Client: A histidine on one of the target's helices faces my nanobody's binding loops. The target is a DUF3343 domain-containing protein from Oceanirhabdus, possibly just one domain of it.

Target sequence: MDKIYLITFKNTHDAIKGESIANKKNVKVRVMPTPTKITKSCGISLEMNHENMLILKEEIKKEKMNINNIYLIKNGEYISSEIDNI

Starting nanobody: EVQLVESGGGLVQPGGSLRLSCAASGYTNSNYDAGWYRQAPGKGREFVAAIISDGGTIYADSVKGRFTISRDNSKNTVYLQMNSLRAEDTAVYYCAAERYDDDEEPYWGQGTQVTVSS

In silico complex, binder last:
């Protein structure tokens, strides 16, 4: 089973740029409301599988994509993940 | 004082269309990002679509291709065109506005009910 990741953003501008980068890299993402388990703020998030997360990891490390947090989705729970451990 | 007033909600059959409006006062659209959010009974308020001050847009995956956010600066109004409506789109729809320079508390309208039912 593929691992599923969620990338969160601090603001709408960053989320729009993140989605644009994913599209440019042909990375399949789903734009999702940030789950209320993570934040009570109405946030914007990108959900993707492990292969696609690895592609975006490179863009994040190059500072081309500005994100807030990364979570691994496991059994309905959101586990904070450090980018270097992905 | 920033005020947001939503309108355009109603009862519609599946496959139908509605256009929501969010009239704003106390700011201009060029200084604020705007968004549409929705809340179904028993659920949290969730992101639907947003438009930033320079015209960039983003849509939740569940509405992409069916909903279009836009704005008319001459009327200081943000719109949500909703096509191909489904039962799961039933919710109270809220307009929100925020300054992009890190104001954590957005302004919210009172909401407009959208009901999709056969």
């Amino acid at each position: 089973m593929d691992k599923i990741y969620l990338i969160t953003f601090k603001n709408t501008h960053d989320a729009i740029k993140g989605e644009s980068i994913a599209n440019k890299k042909n990375v399949k993402v789903r734009v999702m409301p940030t789950p209320t388990k993570i934040t009570k703020s109405c946030g914007i998030s990108l959900e993707m599988n492990h292969e696609n997360m690895l592609i975006l990891k490179e863009e994040i490390k190059k500072e081309k994509m500005n994100i807030n947090n990364i979570y691994l989705i496991k059994n309905g729970e959101y586990i904070s993940s450090e980018i270097d451990n992905i | 004082e920033v005020q947001l007033v939503e309108s355009g909600g109603g009862l519609v059959q599946p496959g139908g269309s509605l256009r929501l409006s969010c009239a704003a006062s106390g700011y201009t659209n060029s200084n604020y990002d705007a968004g549409w959010y929705r809340q179904a009974p028993g659920k949290g308020r969730e992101f639907v679509a947003a438009i930033i001050s320079d015209g960039g847009t983003i849509y939740a995956d569940s509405v992409k291709g069916r909903f279009t956010i836009s704005r008319d600066n001459s009327k200081n109004t943000v719109y949500l065109q909703m096509n191909s409506l489904r039962a799961e789109d039933t919710a109270v729809y809220y307009c929100a506005a925020e300054r992009y320079d890190d104001d954590e508390e957005p302004y919210w309208g009172q909401g407009t009910q959208v009901t999709v039912s056969s």

How do they meet?

Consultant: Every structure and outcome here is a computed prediction, not a measurement. Numbering runs sequentially along each chain, without an antibody scheme. That histidine, H13, hydrogen-bonds to binder D33 and touches binder Y100. CDR2 covers target I16, while framework F47 rests on target P33 and I44. Binder D61 makes a salt bridge with target R30 and a backbone hydrogen bond with target V31.

Client: What does the binder mutation Y100H do in CDR3?

Consultant: It ranks about the same, so the starting design remains the running best. Either ring lies against target H13. Binder D33 loses its hydrogen bond to H13, and binder I52 its contact with target T12, at no evident cost.

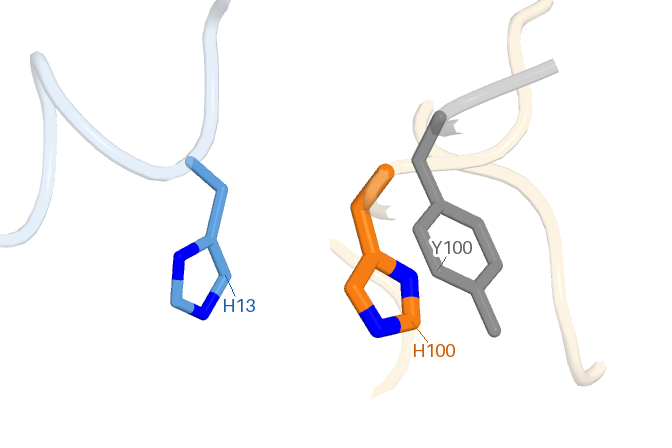
Y100H beside target H13, with the old side chain gray, the new one orange and target residues blue. Throughout, dashed lines are the polar contacts of just the one model drawn; a bond that most other predictions lack is treated as absent in the text.

Client: And D33W, in CDR1?

Consultant: That candidate ranks far worse. Aspartate hydrogen-bonds to target H13, whereas with tryptophan the nanobody has no reliable placement. The large ring probably fits poorly where a small polar group sits.

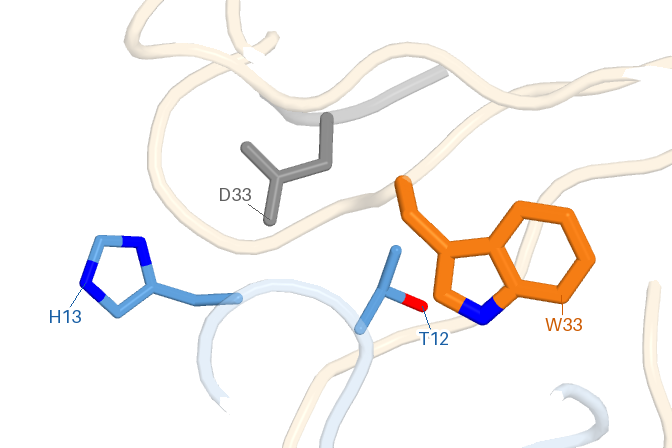
D33W with target T12 and H13.

Client: How does G56R fare in CDR2?

Consultant: It outperforms the start in silico and becomes the running best. Glycine only grazes target I16, but arginine's long side chain lies against it, plausibly covering exposed hydrophobic surface. Binder E98 also gains a hydrogen bond to target T12.

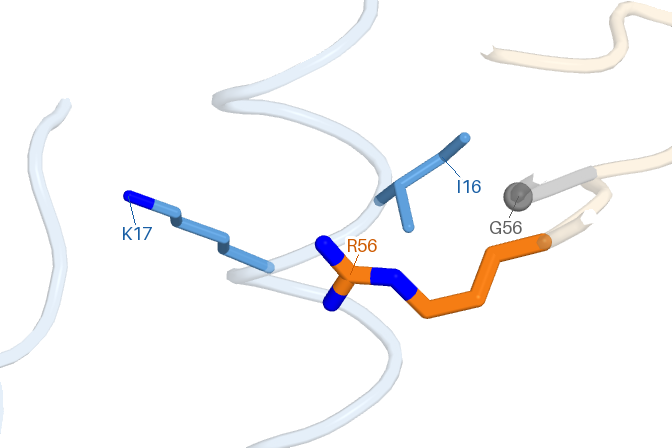
G56R near target I16 and K17.

Client: What about T57F, next door?

Consultant: It ranks far below the running best. Threonine only skims target I16 and E19, yet phenylalanine leaves the docking uncertain. Those light contacts don't explain the drop; perhaps the loop's shape depends on threonine.

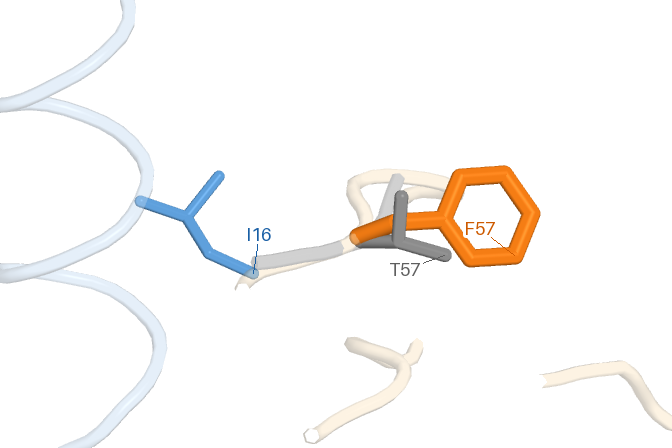
T57F overlaid on the earlier design's pose, with target I16.

Client: Staying in CDR2, what happens with I52T?

Consultant: This one ranks worse. Isoleucine spans target T12, H13 and I16, while threonine reaches only H13. It may be giving up contact without gaining anything elsewhere in return.

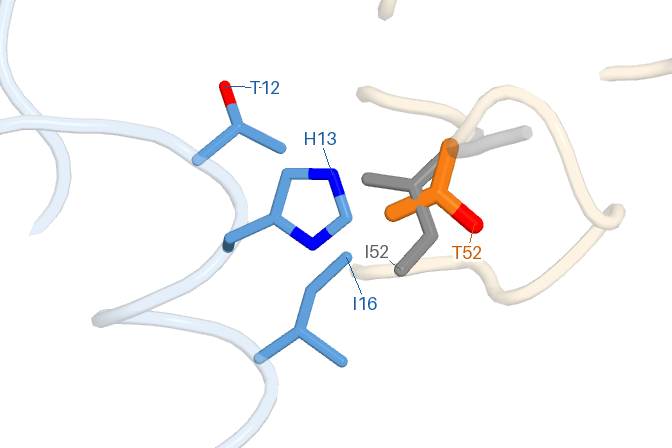
I52T facing target T12, H13 and I16.

Client: How does Y100N compare?

Consultant: It comes out roughly level, and tyrosine stays. Asparagine drops the ring's contact with target H13 and finds no lasting partner. Binder D33 loses its hydrogen bond to H13, while binder F47 gains contact with target V31. The ring appears dispensable.

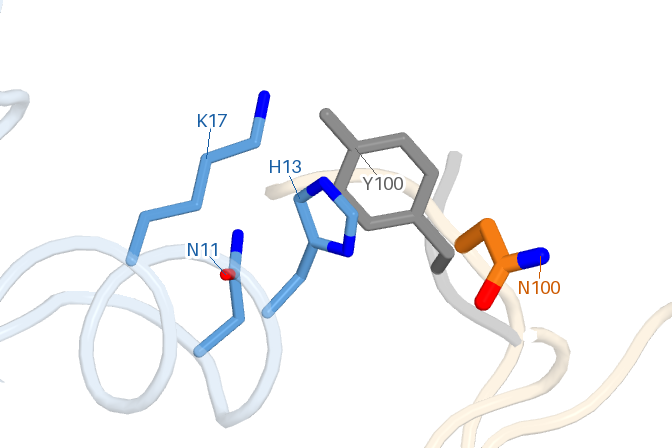
Y100N with target N11, H13 and K17.

Client: What does D33I do?

Consultant: It underperforms heavily in silico. Isoleucine's side chain cannot hydrogen-bond to target H13 as aspartate does, and no convincing complex emerges. Since the Y100 candidates lose that bond harmlessly, the likelier problem, as with tryptophan, is hydrophobic bulk in a polar spot.

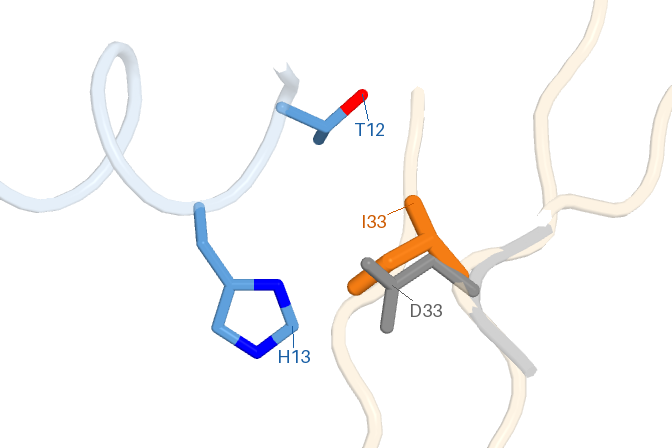
D33I overlaid on the earlier design's pose, with target T12 and H13.

Client: And Y59H, in CDR2?

Consultant: It ranks better, joining G56R in the running best. Tyrosine and histidine both merely brush target V31, so the contacts don't account for the gain.

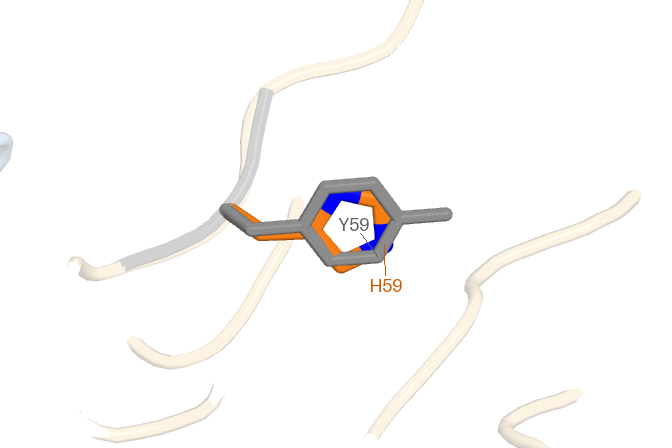
Y59H, with no target residue close enough to draw.

Client: What comes of I52L?

Consultant: The candidate ranks far worse. Leucine still meets target T12, H13 and I16, though binder D33 loses its hydrogen bond to H13. That loss is tolerated elsewhere, so it is a weak explanation; leucine's different branching may sit awkwardly here.

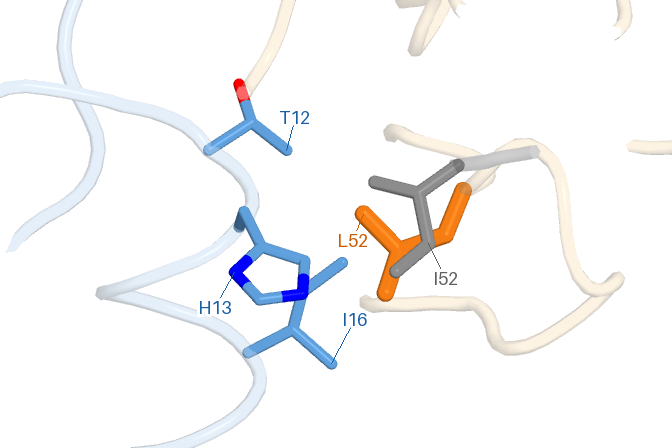
I52L against target T12, H13 and I16.

Client: And I52N, at the same position?

Consultant: It outperforms the running best in silico and is carried forward. Asparagine keeps target I16 but releases T12 and H13. Binder D33 loses a hydrogen bond to H13 and settles against T12, and binder F47 gains target V31. At target C42, a backbone hydrogen bond from binder Y37 replaces packing by binder Y37 and R45. Threonine is polar too, so the benefit may lie in this wider rearrangement more than in polarity alone.

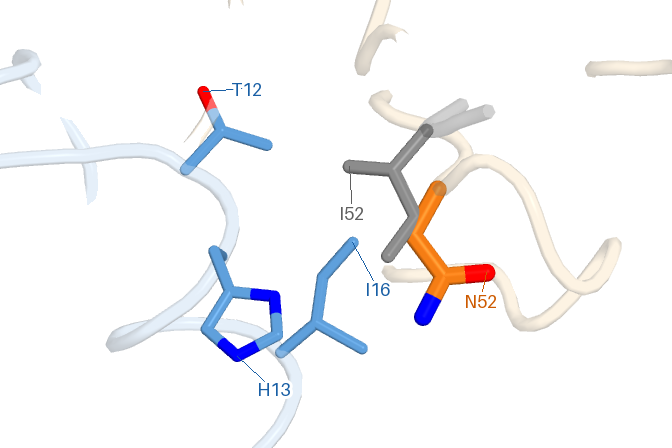
I52N alongside target T12, H13 and I16.

Client: What about E105D, in CDR3?

Consultant: The ranking is essentially unchanged, and the mutation isn't kept. Neither acid has a persistent contact with the target, which may be why shortening the side chain matters little.

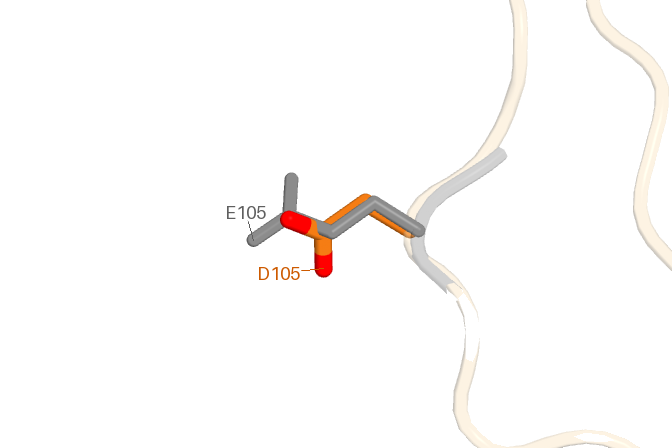
E105D, with no target residue near enough to show.

Client: How does E98F do in that loop?

Consultant: It ranks far worse. Glutamate accepts a hydrogen bond from target T12; with phenylalanine, the binding arrangement becomes uncertain. A bulky nonpolar ring is probably a poor match for that polar partner.

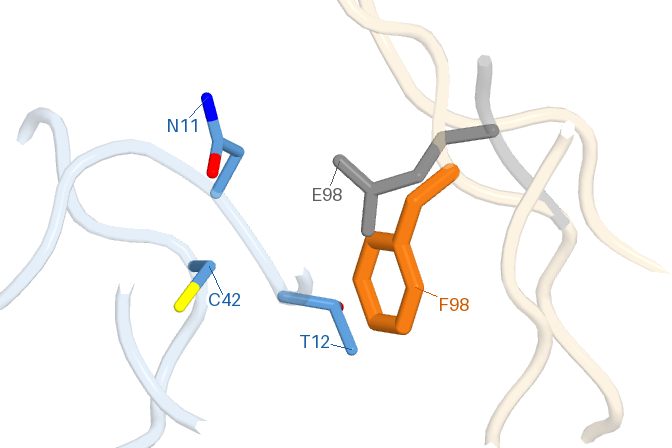
E98F overlaid on the earlier design's pose, with target N11, T12 and C42.

Client: Back in CDR2, what does I58P do?

Consultant: In silico it underperforms by a wide margin. Isoleucine nestles among target I16, E19, V31 and I44, a largely hydrophobic patch where helix meets strands. Proline yields no dependable docking, perhaps because it fills that space poorly and constrains the backbone.

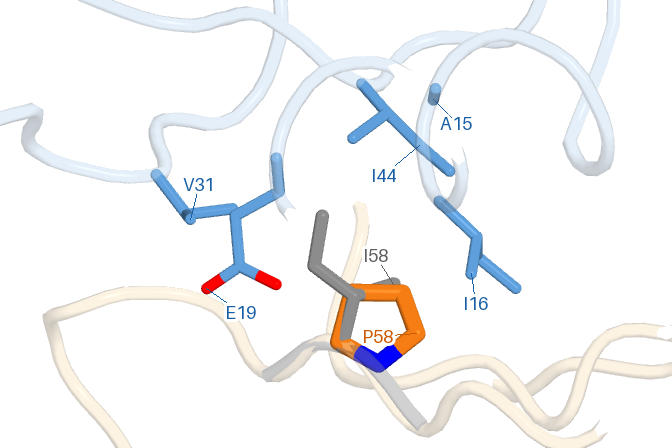
I58P overlaid on the earlier design's pose, with target A15, I16, E19, V31 and I44.

Client: What happens with R56H?

Consultant: It ranks about even, so arginine stays. In the running best, arginine rests on target I16 and hydrogen-bonds to target S20, whereas histidine only grazes I16. Those contacts therefore seem optional, and may not be the whole reason G56R helps.

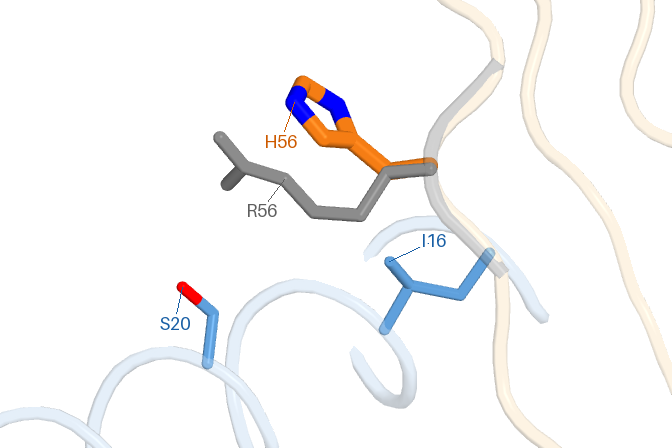
R56H near target I16 and S20.

Client: And H59G?

Consultant: The ranking hardly moves, and histidine is retained. Both residues make only glancing contact with target V31. Since glycine does about as well, the earlier gain may owe more to removing tyrosine than to adding histidine.

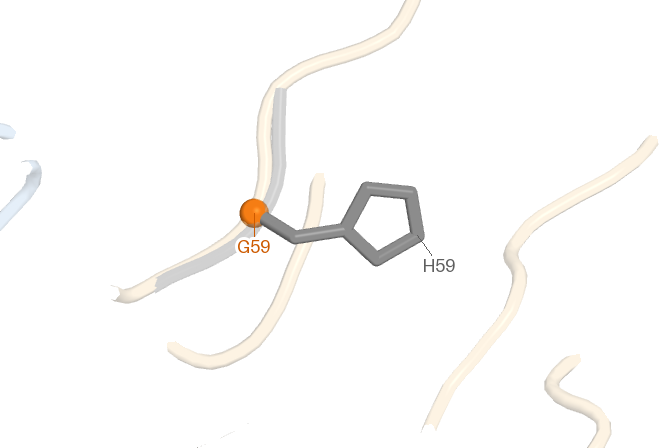
H59G, with no target residue within drawing range.

Client: How does I58S compare?

Consultant: It ranks far worse. Isoleucine's packing against target I16, E19, V31 and I44 gives way to an unreliable placement. Serine lacks proline's backbone restriction, so lost hydrophobic filling is the likely common cause.

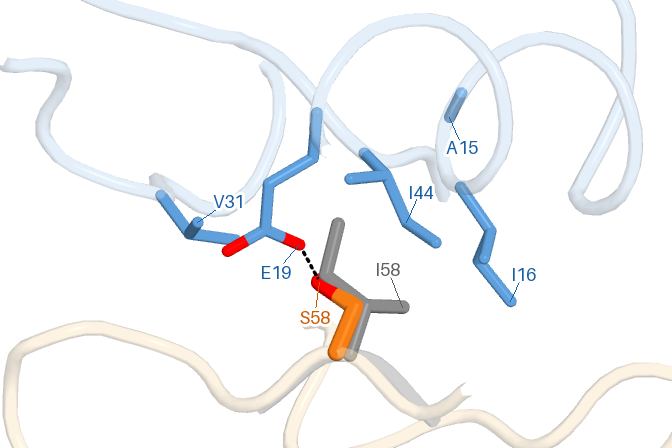
I58S with target A15, I16, E19, V31 and I44.

Client: What about E98L?

Consultant: This candidate underperforms sharply in silico. Leucine cannot reproduce glutamate's hydrogen bond to target T12, and the complex is left poorly defined. Together with phenylalanine, it suggests that losing the polar, charged group matters more than adding a ring.

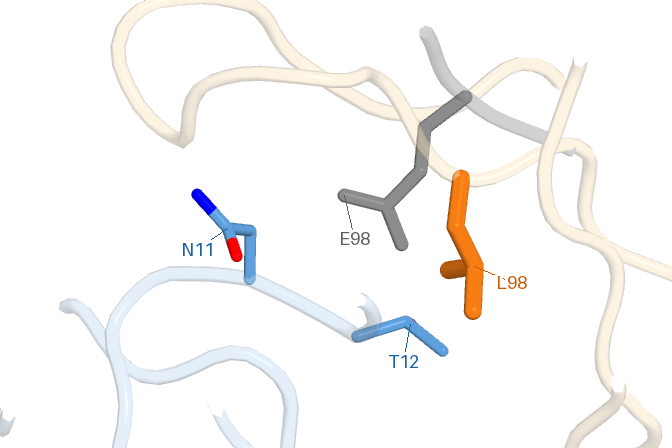
E98L overlaid on the earlier design's pose, with target N11 and T12.

Client: Which design is best overall?

Consultant: The one carrying I52N, G56R and Y59H. It ranks far better than the start and has a confidently predicted interface, though real binding is unknown.

Its sequence: EVQLVESGGGLVQPGGSLRLSCAASGYTNSNYDAGWYRQAPGKGREFVAAINSDGRTIHADSVKGRFTISRDNSKNTVYLQMNSLRAEDTAVYYCAAERYDDDEEPYWGQGTQVTVSS

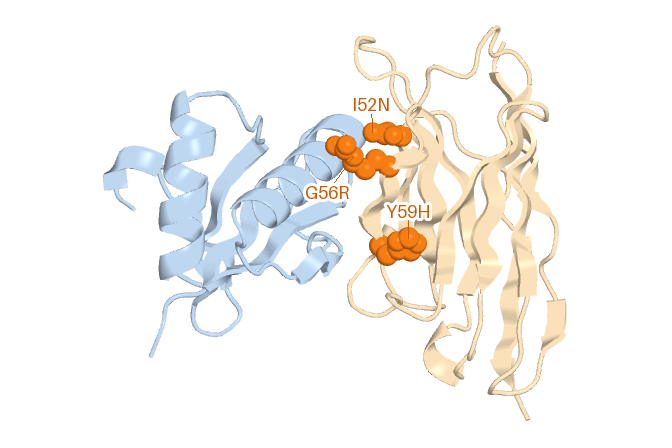
The whole final complex, with the target pale blue, the binder pale orange and side chains that differ from the start as orange spheres.

Client: So what does this target want from a binder?

Consultant: The predictions favor a hydrophobic anchor, binder I58, set among target I16, E19, V31 and I44. Near target T12 and H13 they favor acidic side chains: in the best design, binder E98 hydrogen-bonds to T12, while binder D33 touches T12 and hydrogen-bonds to the H13 backbone. The framework adds F47 against target V31, P33 and I44, D61 paired with target R30, and Y37 bonded to the backbone of target C42, though no candidate tests these positions.

On the binder, asparagine is preferred at 52, arginine or histidine serves at 56, and histidine or glycine at 59. Positions 100 and 105 tolerate the mutations tried. The predictions argue against hydrophobic replacements at 33 and 98, phenylalanine at 57, leucine or threonine at 52, and proline or serine at 58.